The target is Beta-glucosidase Psu2 (Predicted), from Rahnella.

Target sequence: MRSLKISSAVIYFMAKGEKLTRQQVFGQQGNPVYAIWPLGRKWGVAYHDGKRWVSLSYIPLISERDAYDCLICHYYSKF

Starting antibody Fv, numbered sequentially along each chain: VH: QVQLVQSGAEVKKPGASVKVSCKAFGYTSLTVPIHWVRQAPGQGLEWVGWILPRSGITRYAQKFQGRVTMTRDTSISTAYMELSRLRSDDTAVYYCARDAELQPLTMESWGQGTMVTVSS VL: DIQMTQSPSSVSASVGDRVTIACQASQYIKNNLNWYQQRPGKAPQLLIYAASTLHSGVPSRFSGSGSGTDFTLTINSLQPEDFATYYCQQRNTLPLTFGGGTKLEIK

This is the structural model for those sequences.
């Protein structure tokens, strides 16, 4: 599983069937945690609000790039 | 390398509005903010706000809230800043600046600046 | 808002000198500090980000250090092209705020 840090936020690029560990989700000292994962030929994207995963698109996105762009827009919206 | 080219100098009277443009050339991600920063003559730098071109989301410094509007036209890679109800202390060079990839709030590329003079 | 205090406001030095510029934040900002160089009549240019990381193409005679509230920019072996005003900027909290600047004059 590949990850990327943007300042304090972490992004997990999950492969099919991968799961995040508790430490990957909760071990970020309250910093934002994002996940991108495949859904067939489309892509899901979500962020973890500290209690649950919140989907950032109500329909799966057509590309990993679109999922990433959606995630980055959400990240900047929190400033 | 990203290059930012701004519109030309403006002379305005108090109470008027000004709209400054900032056109991006080169590699341009729509998920990287464009900032506006001003510098009064002989003074330091003051952040005005930013716009995220993909979504149009903006954030303004409180002192400009209600007077500034930042917009963009992604089809021509151009950001705009409009400042209304101008007064003499708005006289400044206005810069646009683009964030570095993966380094949020870090102004990597800067436009040449646009002098806005407000005089009665 | 986070206030950024730079010192000194100006400094005169000779080519070859070592110059240090201080920047202090009014509250804890981790390493969320950037440095910019502004030559006369030009736009600012990014010099250092994250307190100590040199931006691409910046000469190694520039270095940054510090964390928390106290930060320094150091220029080793000052060159004629280093004549400029230097600004720190915090990226921890909006609104983004700059130090008042340090004007470096070469004797």
């Amino acid at each position: 599983m590949r990850s990327l840090k943007i300042s304090s936020a972490v992004i997990y690029f999950m492969a099919k069937g991968e799961k995040l560990t508790r430490q990957q989700v909760f071990g970020q000292q309250g910093n934002p945690v994002y996940a991108i994962w495949p859904l067939g030929r489309k892509w899901g994207v979500a962020y973890h609000d500290g209690k649950r995963w919140v989907s950032l698109s109500y329909i799966p996105l057509i590309s990993e790039r679109d999922a990433y762009d959606c995630l980055i827009c959400h990240y900047y919206s929190k400033f | 390398q990203v290059q930012l080219v701004q519109s030309g100098a403006e002379v305005k009277k108090p109470g008027a509005s000004v709209k400054v443009s900032c056109k991006a050339f080169g590699y341009t991600s729509l998920t990287v903010p464009i900032h506006w920063v001003r510098q009064a003559p002989g003074q330091g730098l003051e952040w005005v706000g930013w716009i995220l071109p993909r979504s149009g989301i903006t954030r303004y410094a409180q002192k400009f809230q209600g007077r500034v509007t930042m917009t963009r036209d992604t089809s021509i890679s151009t950001a705009y800043m409009e400042l209304s109800r101008l007064r003499s202390d708005d006289t400044a060079v206005y810069y646009c600046a683009r964030d570095a990839e993966l380094q949020p709030l870090t102004m990597e590329s800067w436009g040449q600046g646009t002098m806005v003079t407000v005089s009665s | 808002d986070i206030q950024m205090t730079q010192s000194p406001s100006s400094v005169s030095a000779s080519v070859g000198d070592r110059v240090t510029i201080a920047c202090q934040a009014s509250q804890y900002i981790k390493n969320n500090l950037n440095w910019y160089q502004q030559r006369p009549g030009k736009a600012p240019q990014l010099l250092i980000y994250a307190a100590s990381t040199l931006h691409s193409g910046v000469p190694s005679r520039f270095s940054g250090s510090g964390s928390g509230t106290d930060f320094t920019l150091t220029i080793n072996s000052l060159q004629p092209e280093d004549f400029a005003t230097y600004y720190c900027q915090q990226r921890n909290t909006l609104p983004l705020t700059f130090g008042g600047g340090t004007k470096l004059e070469i004797k």

Every structure and verdict here reflects a computed view of the interface, not a laboratory measurement.

Q: Is predicted binding to the target preserved in the heavy-chain W50S variant?

A: No, it is predicted to be reduced. Heavy-chain W50, in CDR-H2, lies against Y76 on the target's helix. With serine there, the antibody has no reliable placement on the target. A small polar side chain probably cannot replace the broad surface that tryptophan offers the tyrosine ring. The starting antibody remains the parent sequence, on which the next swap is made.

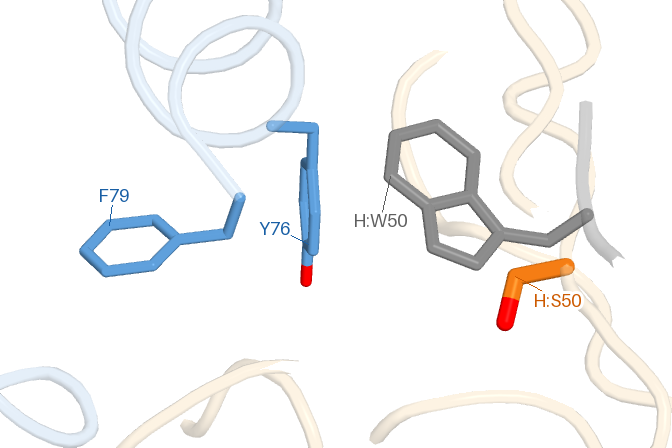
Heavy-chain W50S is shown with the old side chain in gray, the new one in orange, and target Y76 and F79 in blue. In every panel, a dashed line is a polar contact in that particular model; a bond that most other predictions lack is treated as absent in the text.

Q: Would you classify the heavy-chain I57L variant as affinity-enhancing, affinity-reducing or neutral in the prediction?

A: Affinity-enhancing, by a large predicted margin. Heavy-chain I57, also in CDR-H2, touches target S77, while leucine keeps that contact and reaches target Y76 too. The two side chains are equal in size, so shape is the likely explanation: leucine branches farther from the backbone, which may bring a methyl group up to the ring. I57L joins the parent sequence.

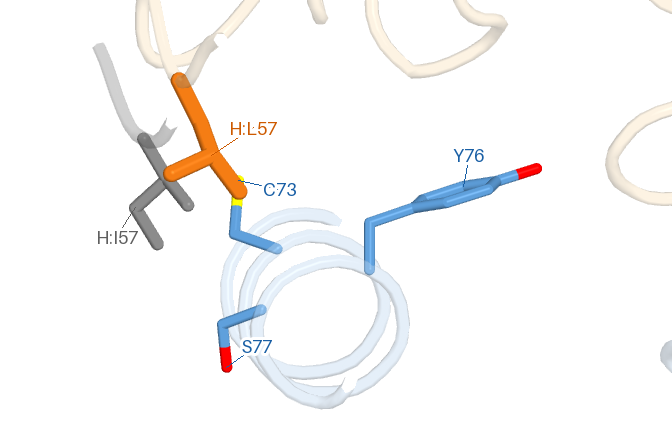
Heavy-chain I57L is shown with target C73, Y76 and S77.

Q: Does heavy-chain R54Y hurt the antibody's predicted binding?

A: No, computed binding is essentially unchanged. Heavy-chain R54, in CDR-H2, forms salt bridges with target D66 and D69 and rests against D69 and C73. Tyrosine gives up the salt bridges but keeps the packing, which suggests that the charge pairing adds little overall, or that the ring makes up for it. The parent sequence keeps R54.

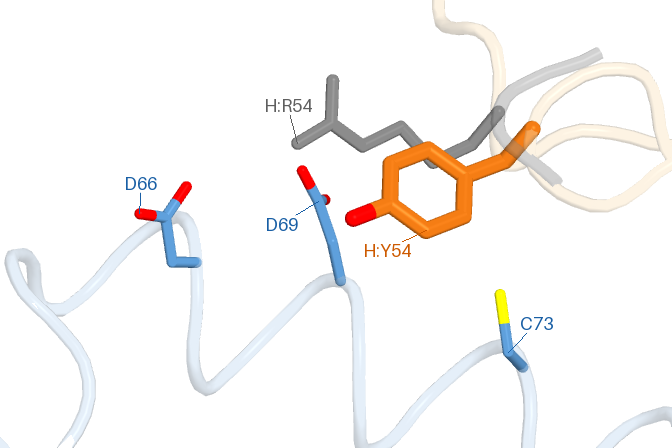
Heavy-chain R54Y is shown with target D66, D69 and C73.

Q: Is heavy-chain P33L expected to be a gain-of-affinity swap?

A: Yes, predicted affinity improves. Proline and leucine at this CDR-H1 position both contact target Y76, and in the variant heavy-chain W50 also picks up target F79. The longer, more flexible leucine may fill the space beside the tyrosine better and let its neighbors settle differently. P33L is carried forward alongside I57L.

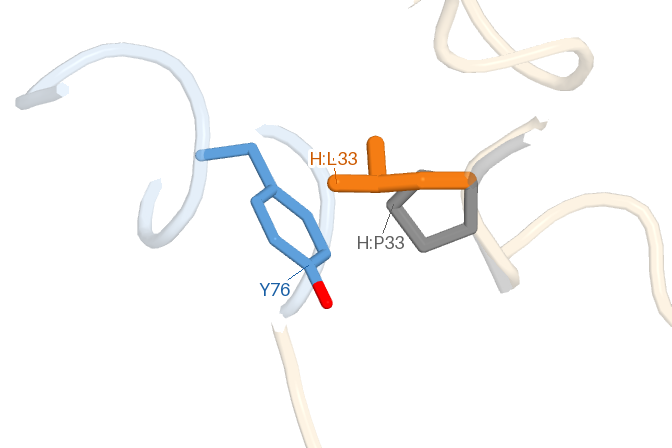
Heavy-chain P33L is shown with target Y76.

Q: Does heavy-chain R59M improve modelled binding to the target?

A: No, it makes predicted binding much worse. Heavy-chain R59, in CDR-H2, hydrogen-bonds to the backbone of target S77 and F79 and also leans on F79. Methionine is long and flexible too, but its side chain cannot donate hydrogen bonds, and the variant yields no trustworthy complex. Arginine probably anchors the end of the target chain through its backbone oxygens, and it stays.

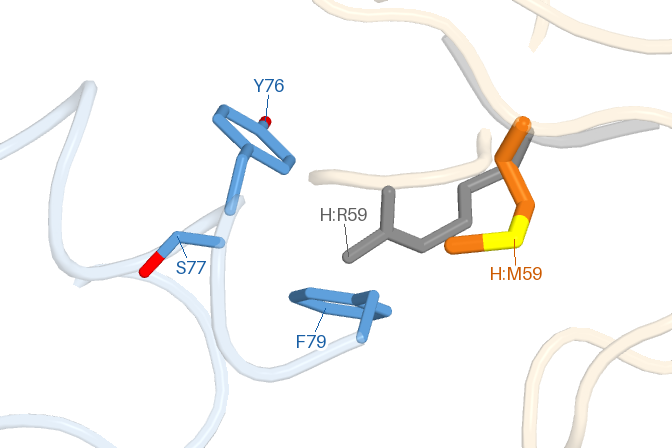
Heavy-chain R59M is overlaid on the parent's pose, with target Y76, S77 and F79.

Q: Does the heavy-chain D99W variant preserve predicted binding?

A: No, predicted binding falls sharply. Heavy-chain D99, in CDR-H3, only grazes target Y76, and the tryptophan variant cannot be placed with confidence, so the contacts do not explain the size of the loss. There may be no room for so large a ring, or the aspartate may help shape its own loop. The parent sequence retains D99.

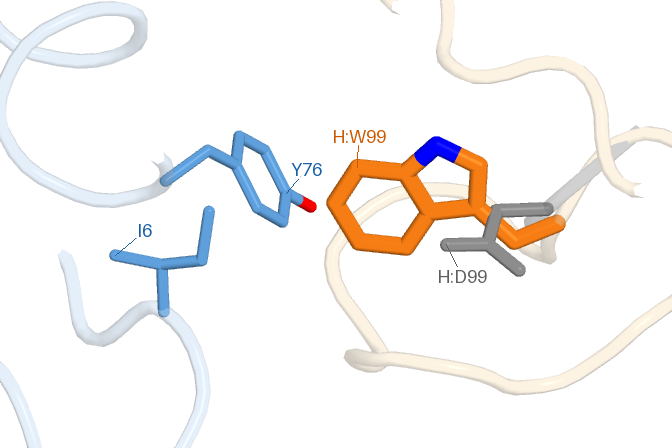
Heavy-chain D99W is overlaid on the parent's pose, with target I6 and Y76.

Q: Is heavy-chain L52E predicted to be affinity-enhancing, affinity-reducing or neutral?

A: Strongly affinity-reducing, in the prediction. Heavy-chain L52, in CDR-H2, covers C73 and Y76 on the target's helix, whereas glutamate leaves the docking uncertain. Burying a carboxylate against this largely nonpolar patch would mean stripping away its water with no positive partner in return, which is the likely cost. Leucine stays.

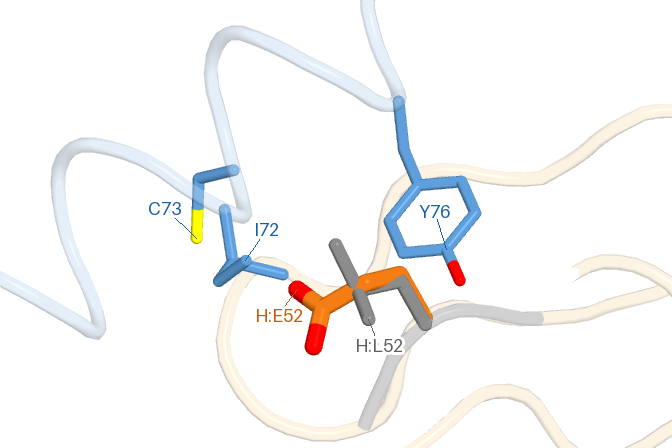
Heavy-chain L52E is overlaid on the parent's pose, with target I72, C73 and Y76.

Q: Does heavy-chain L33T hurt computed binding?

A: Yes, it hurts predicted binding badly. Heavy-chain L33 sits against target Y76, and with threonine no dependable arrangement emerges. Proline supports a complex here and leucine does better, so the position appears to favor a wholly nonpolar side chain. Threonine is shorter than leucine and brings a hydroxyl that may find no partner. The parent sequence keeps L33.

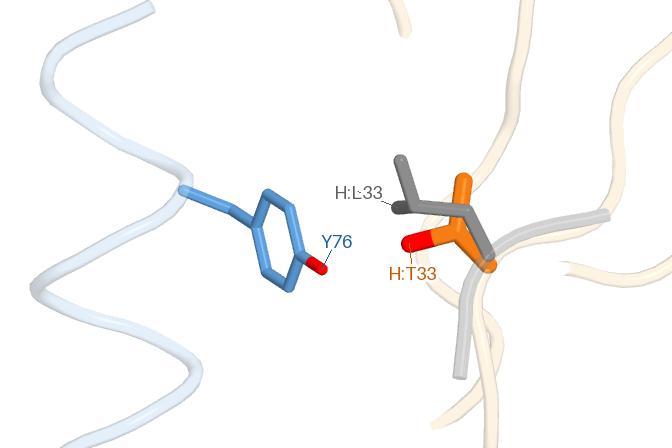
Heavy-chain L33T is overlaid on the parent's pose, with target Y76.

Q: Does heavy-chain L102M bring a predicted gain of affinity?

A: No, it reduces predicted affinity. Heavy-chain L102, in CDR-H3, meets L4 on a strand of the target. Methionine keeps that contact and adds target Y68, while heavy-chain R54 stops packing against target D69. That loss, or the cost of ordering a more flexible side chain, may outweigh the added reach. The swap is not kept.

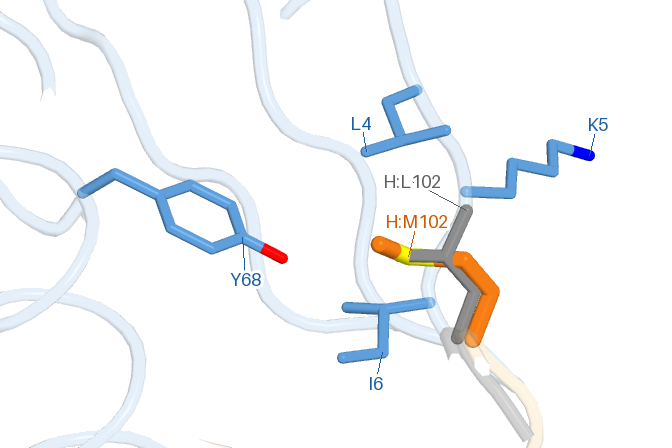
Heavy-chain L102M is shown with target L4, K5, I6 and Y68.

Q: Does heavy-chain P104I improve predicted binding to the target?

A: No, modelled binding becomes far worse. Heavy-chain P104, in CDR-H3, spans two parts of the target, touching I6 and S7 on one side and the helical Y75 and Y76 on the other. Isoleucine trades target I6 for F79, and heavy-chain W50 loses its own contact with F79. Proline's compact ring and restricted backbone probably fit this junction in a way that a branched side chain cannot. P104 remains.

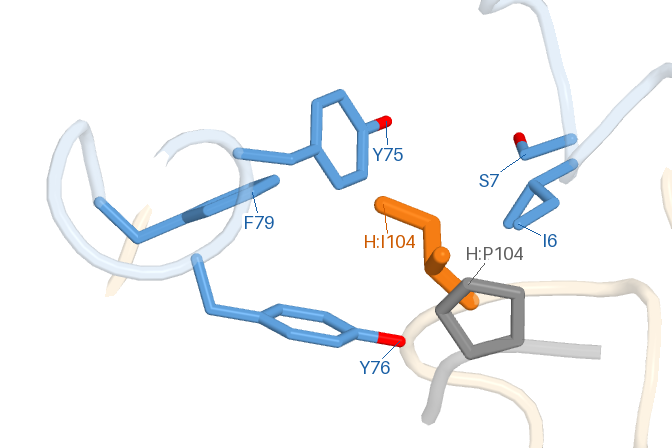
Heavy-chain P104I is shown with target I6, S7, Y75, Y76 and F79.

Q: Is modelled binding preserved in the heavy-chain L102Y variant?

A: No, it is predicted to weaken. Where leucine touches target L4, tyrosine touches both L4 and I6, and the contact between heavy-chain W50 and target F79 disappears. As with methionine, reaching more of the target does not make a better design. The contacts give no clear cause, though leucine's size and shape may simply suit the site. L102 stays in the parent sequence.

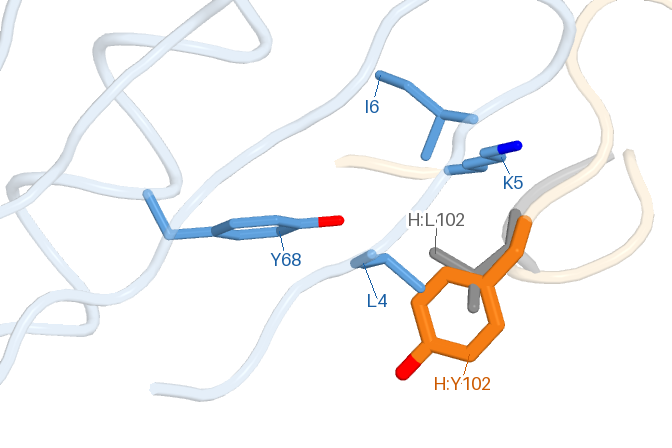
Heavy-chain L102Y is shown with target L4, K5, I6 and Y68.

Q: How would you class the predicted effect of heavy-chain S29Q: affinity-enhancing, affinity-reducing or neutral?

A: Neutral, as computed. Heavy-chain S29, in CDR-H1, scarcely reaches target R65, and the longer glutamine forms a hydrogen bond with it. At the edge of an interface, such a bond probably just replaces similar bonds to water. The parent sequence keeps serine.

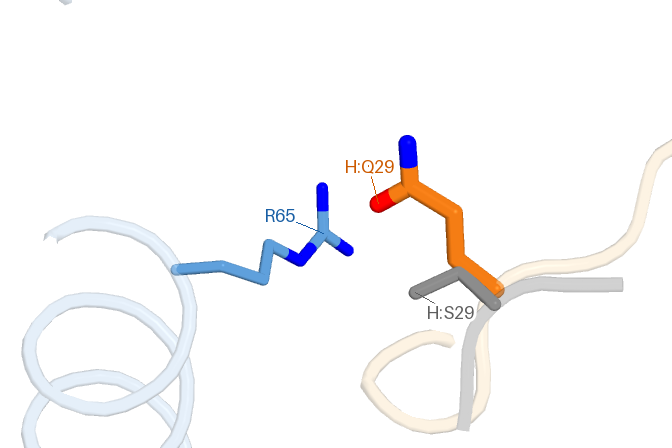
Heavy-chain S29Q is shown with target R65.

Q: Is heavy-chain P104Y expected to hurt binding?

A: Yes, predicted binding suffers greatly. Proline nestles among target I6, S7, Y75 and Y76, but the tyrosine variant finds no convincing position on the target. Its ring may be too bulky for that space and, like isoleucine, it removes proline's restraint on the loop. Proline is retained.

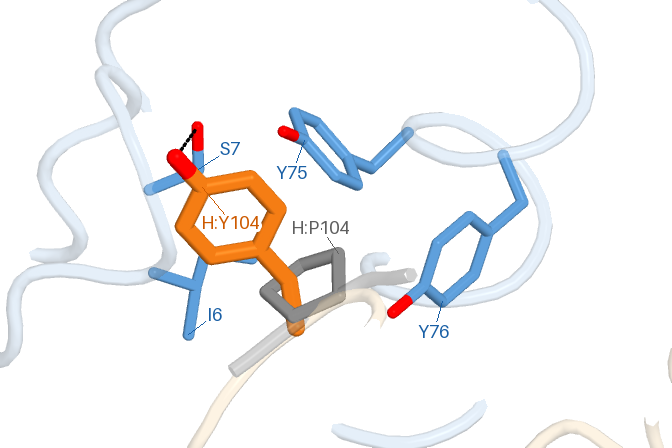
Heavy-chain P104Y is shown with target I6, S7, Y75 and Y76.

Q: Is heavy-chain L57T a gain-of-affinity swap in the prediction?

A: No, expected affinity drops steeply. Heavy-chain L57 lies against target Y76 and S77, while the threonine complex is too uncertain for its contacts to be read. Threonine branches next to the backbone, as the original isoleucine does, and is smaller and more polar besides. Together, the three residues suggest that this position needs nonpolar reach toward target Y76. L57 stays.

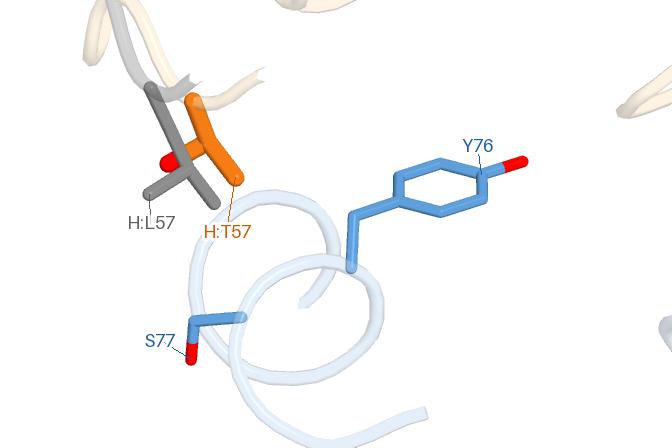
Heavy-chain L57T is shown with target Y76 and S77.

Q: Does heavy-chain L105F improve computed binding to the target?

A: Yes, predicted binding improves. Heavy-chain L105, in CDR-H3, contacts target F79, and phenylalanine contacts both F79 and Y76. Its larger, flat ring plausibly suits these two aromatic neighbors. Heavy-chain W50 loses target F79 here as well, so that contact seems dispensable and is unlikely by itself to explain the earlier outcomes. L105F enters the parent sequence with I57L and P33L.

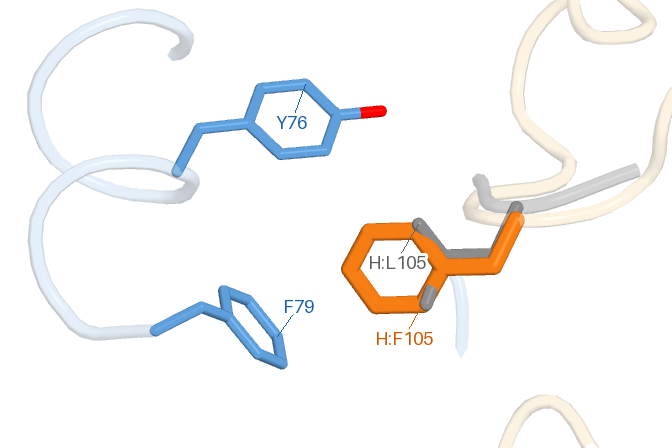
Heavy-chain L105F is shown with target Y76 and F79.

Q: Is predicted binding preserved in the heavy-chain P104L variant?

A: No, it is computed to be reduced. Leucine keeps target Y75 and Y76 and adds F79, but proline's packing against target I6 and S7 gives way to a backbone hydrogen bond with S7. Heavy-chain L102 gains a backbone-to-backbone bond with that same serine, while heavy-chain F105 loses target Y76. The loop appears to rearrange without proline, and the new bonds seem not to repay the lost fit. The parent sequence keeps P104.

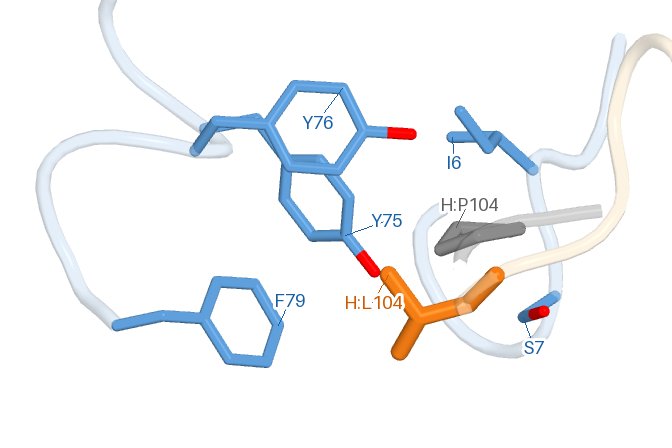
Heavy-chain P104L is shown with target I6, S7, Y75, Y76 and F79.

Q: Should the heavy-chain T31E variant be expected to enhance affinity, reduce it or leave it alone?

A: It is predicted to reduce affinity greatly. Heavy-chain T31, in CDR-H1, rests on D69 and I72 of the target's helix, and with glutamate the complex is no longer well defined. The swap would put a longer, negatively charged side chain beside an aspartate and a nonpolar isoleucine, so repulsion and crowding are both plausible causes. T31 is kept.

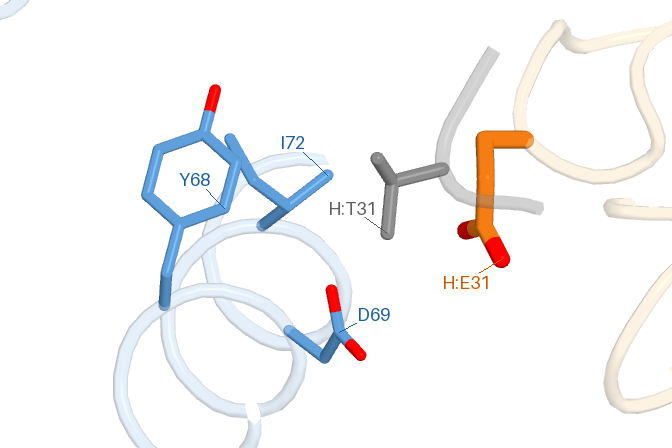
Heavy-chain T31E is shown with target Y68, D69 and I72.

The best design in the series carries heavy-chain P33L, I57L and L105F. It ranks far above the starting antibody, and its interface is predicted with confidence.

Final sequence: VH: QVQLVQSGAEVKKPGASVKVSCKAFGYTSLTVLIHWVRQAPGQGLEWVGWILPRSGLTRYAQKFQGRVTMTRDTSISTAYMELSRLRSDDTAVYYCARDAELQPFTMESWGQGTMVTVSS VL: DIQMTQSPSSVSASVGDRVTIACQASQYIKNNLNWYQQRPGKAPQLLIYAASTLHSGVPSRFSGSGSGTDFTLTINSLQPEDFATYYCQQRNTLPLTFGGGTKLEIK

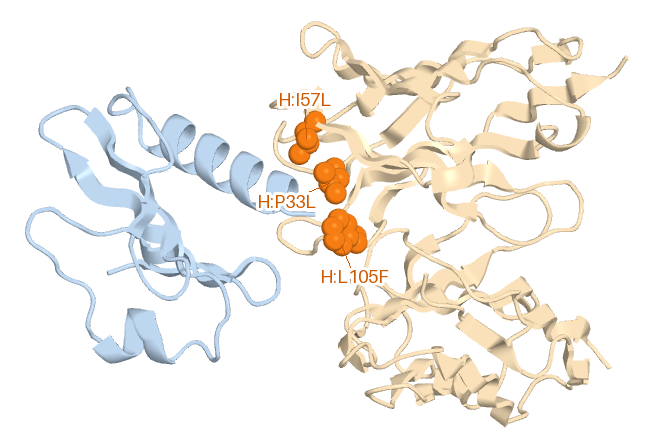
The whole final complex is shown with the target in pale blue, the antibody in pale orange, and the side chains that differ from the start as orange spheres.

What, then, does this target want from a binder? Above all, the predictions favor a nonpolar enclosure around target Y76, built from heavy-chain L33, W50, L52, L57, P104 and F105. Shape matters within it: leucine is preferred at 33 and 57, a large aromatic ring at 50 and 105, and proline at 104, where it also reaches target I6 and S7.

Around that core, the predictions favor heavy-chain R59 for hydrogen bonds to the backbone of target S77 and F79, with heavy-chain F105 and light-chain L94 lying against F79, although the light-chain position goes untested. They also favor leucine at heavy-chain 102 beside target L4, and the small, uncharged heavy-chain T31 beside target D69 and I72. There is more freedom at heavy-chain 54, where arginine and tyrosine fare alike, and at heavy-chain 29, where serine and glutamine do.

On the heavy chain, the predictions argue against small polar residues at 33, 50 and 57, negative charge at 31 and 52, losing the hydrogen-bond donor at 59, a bulky ring at 99, and replacing the proline at 104. An added contact is no guarantee of progress: the favored swaps all place a nonpolar side chain against target Y76 while leaving the rest of its enclosure in place.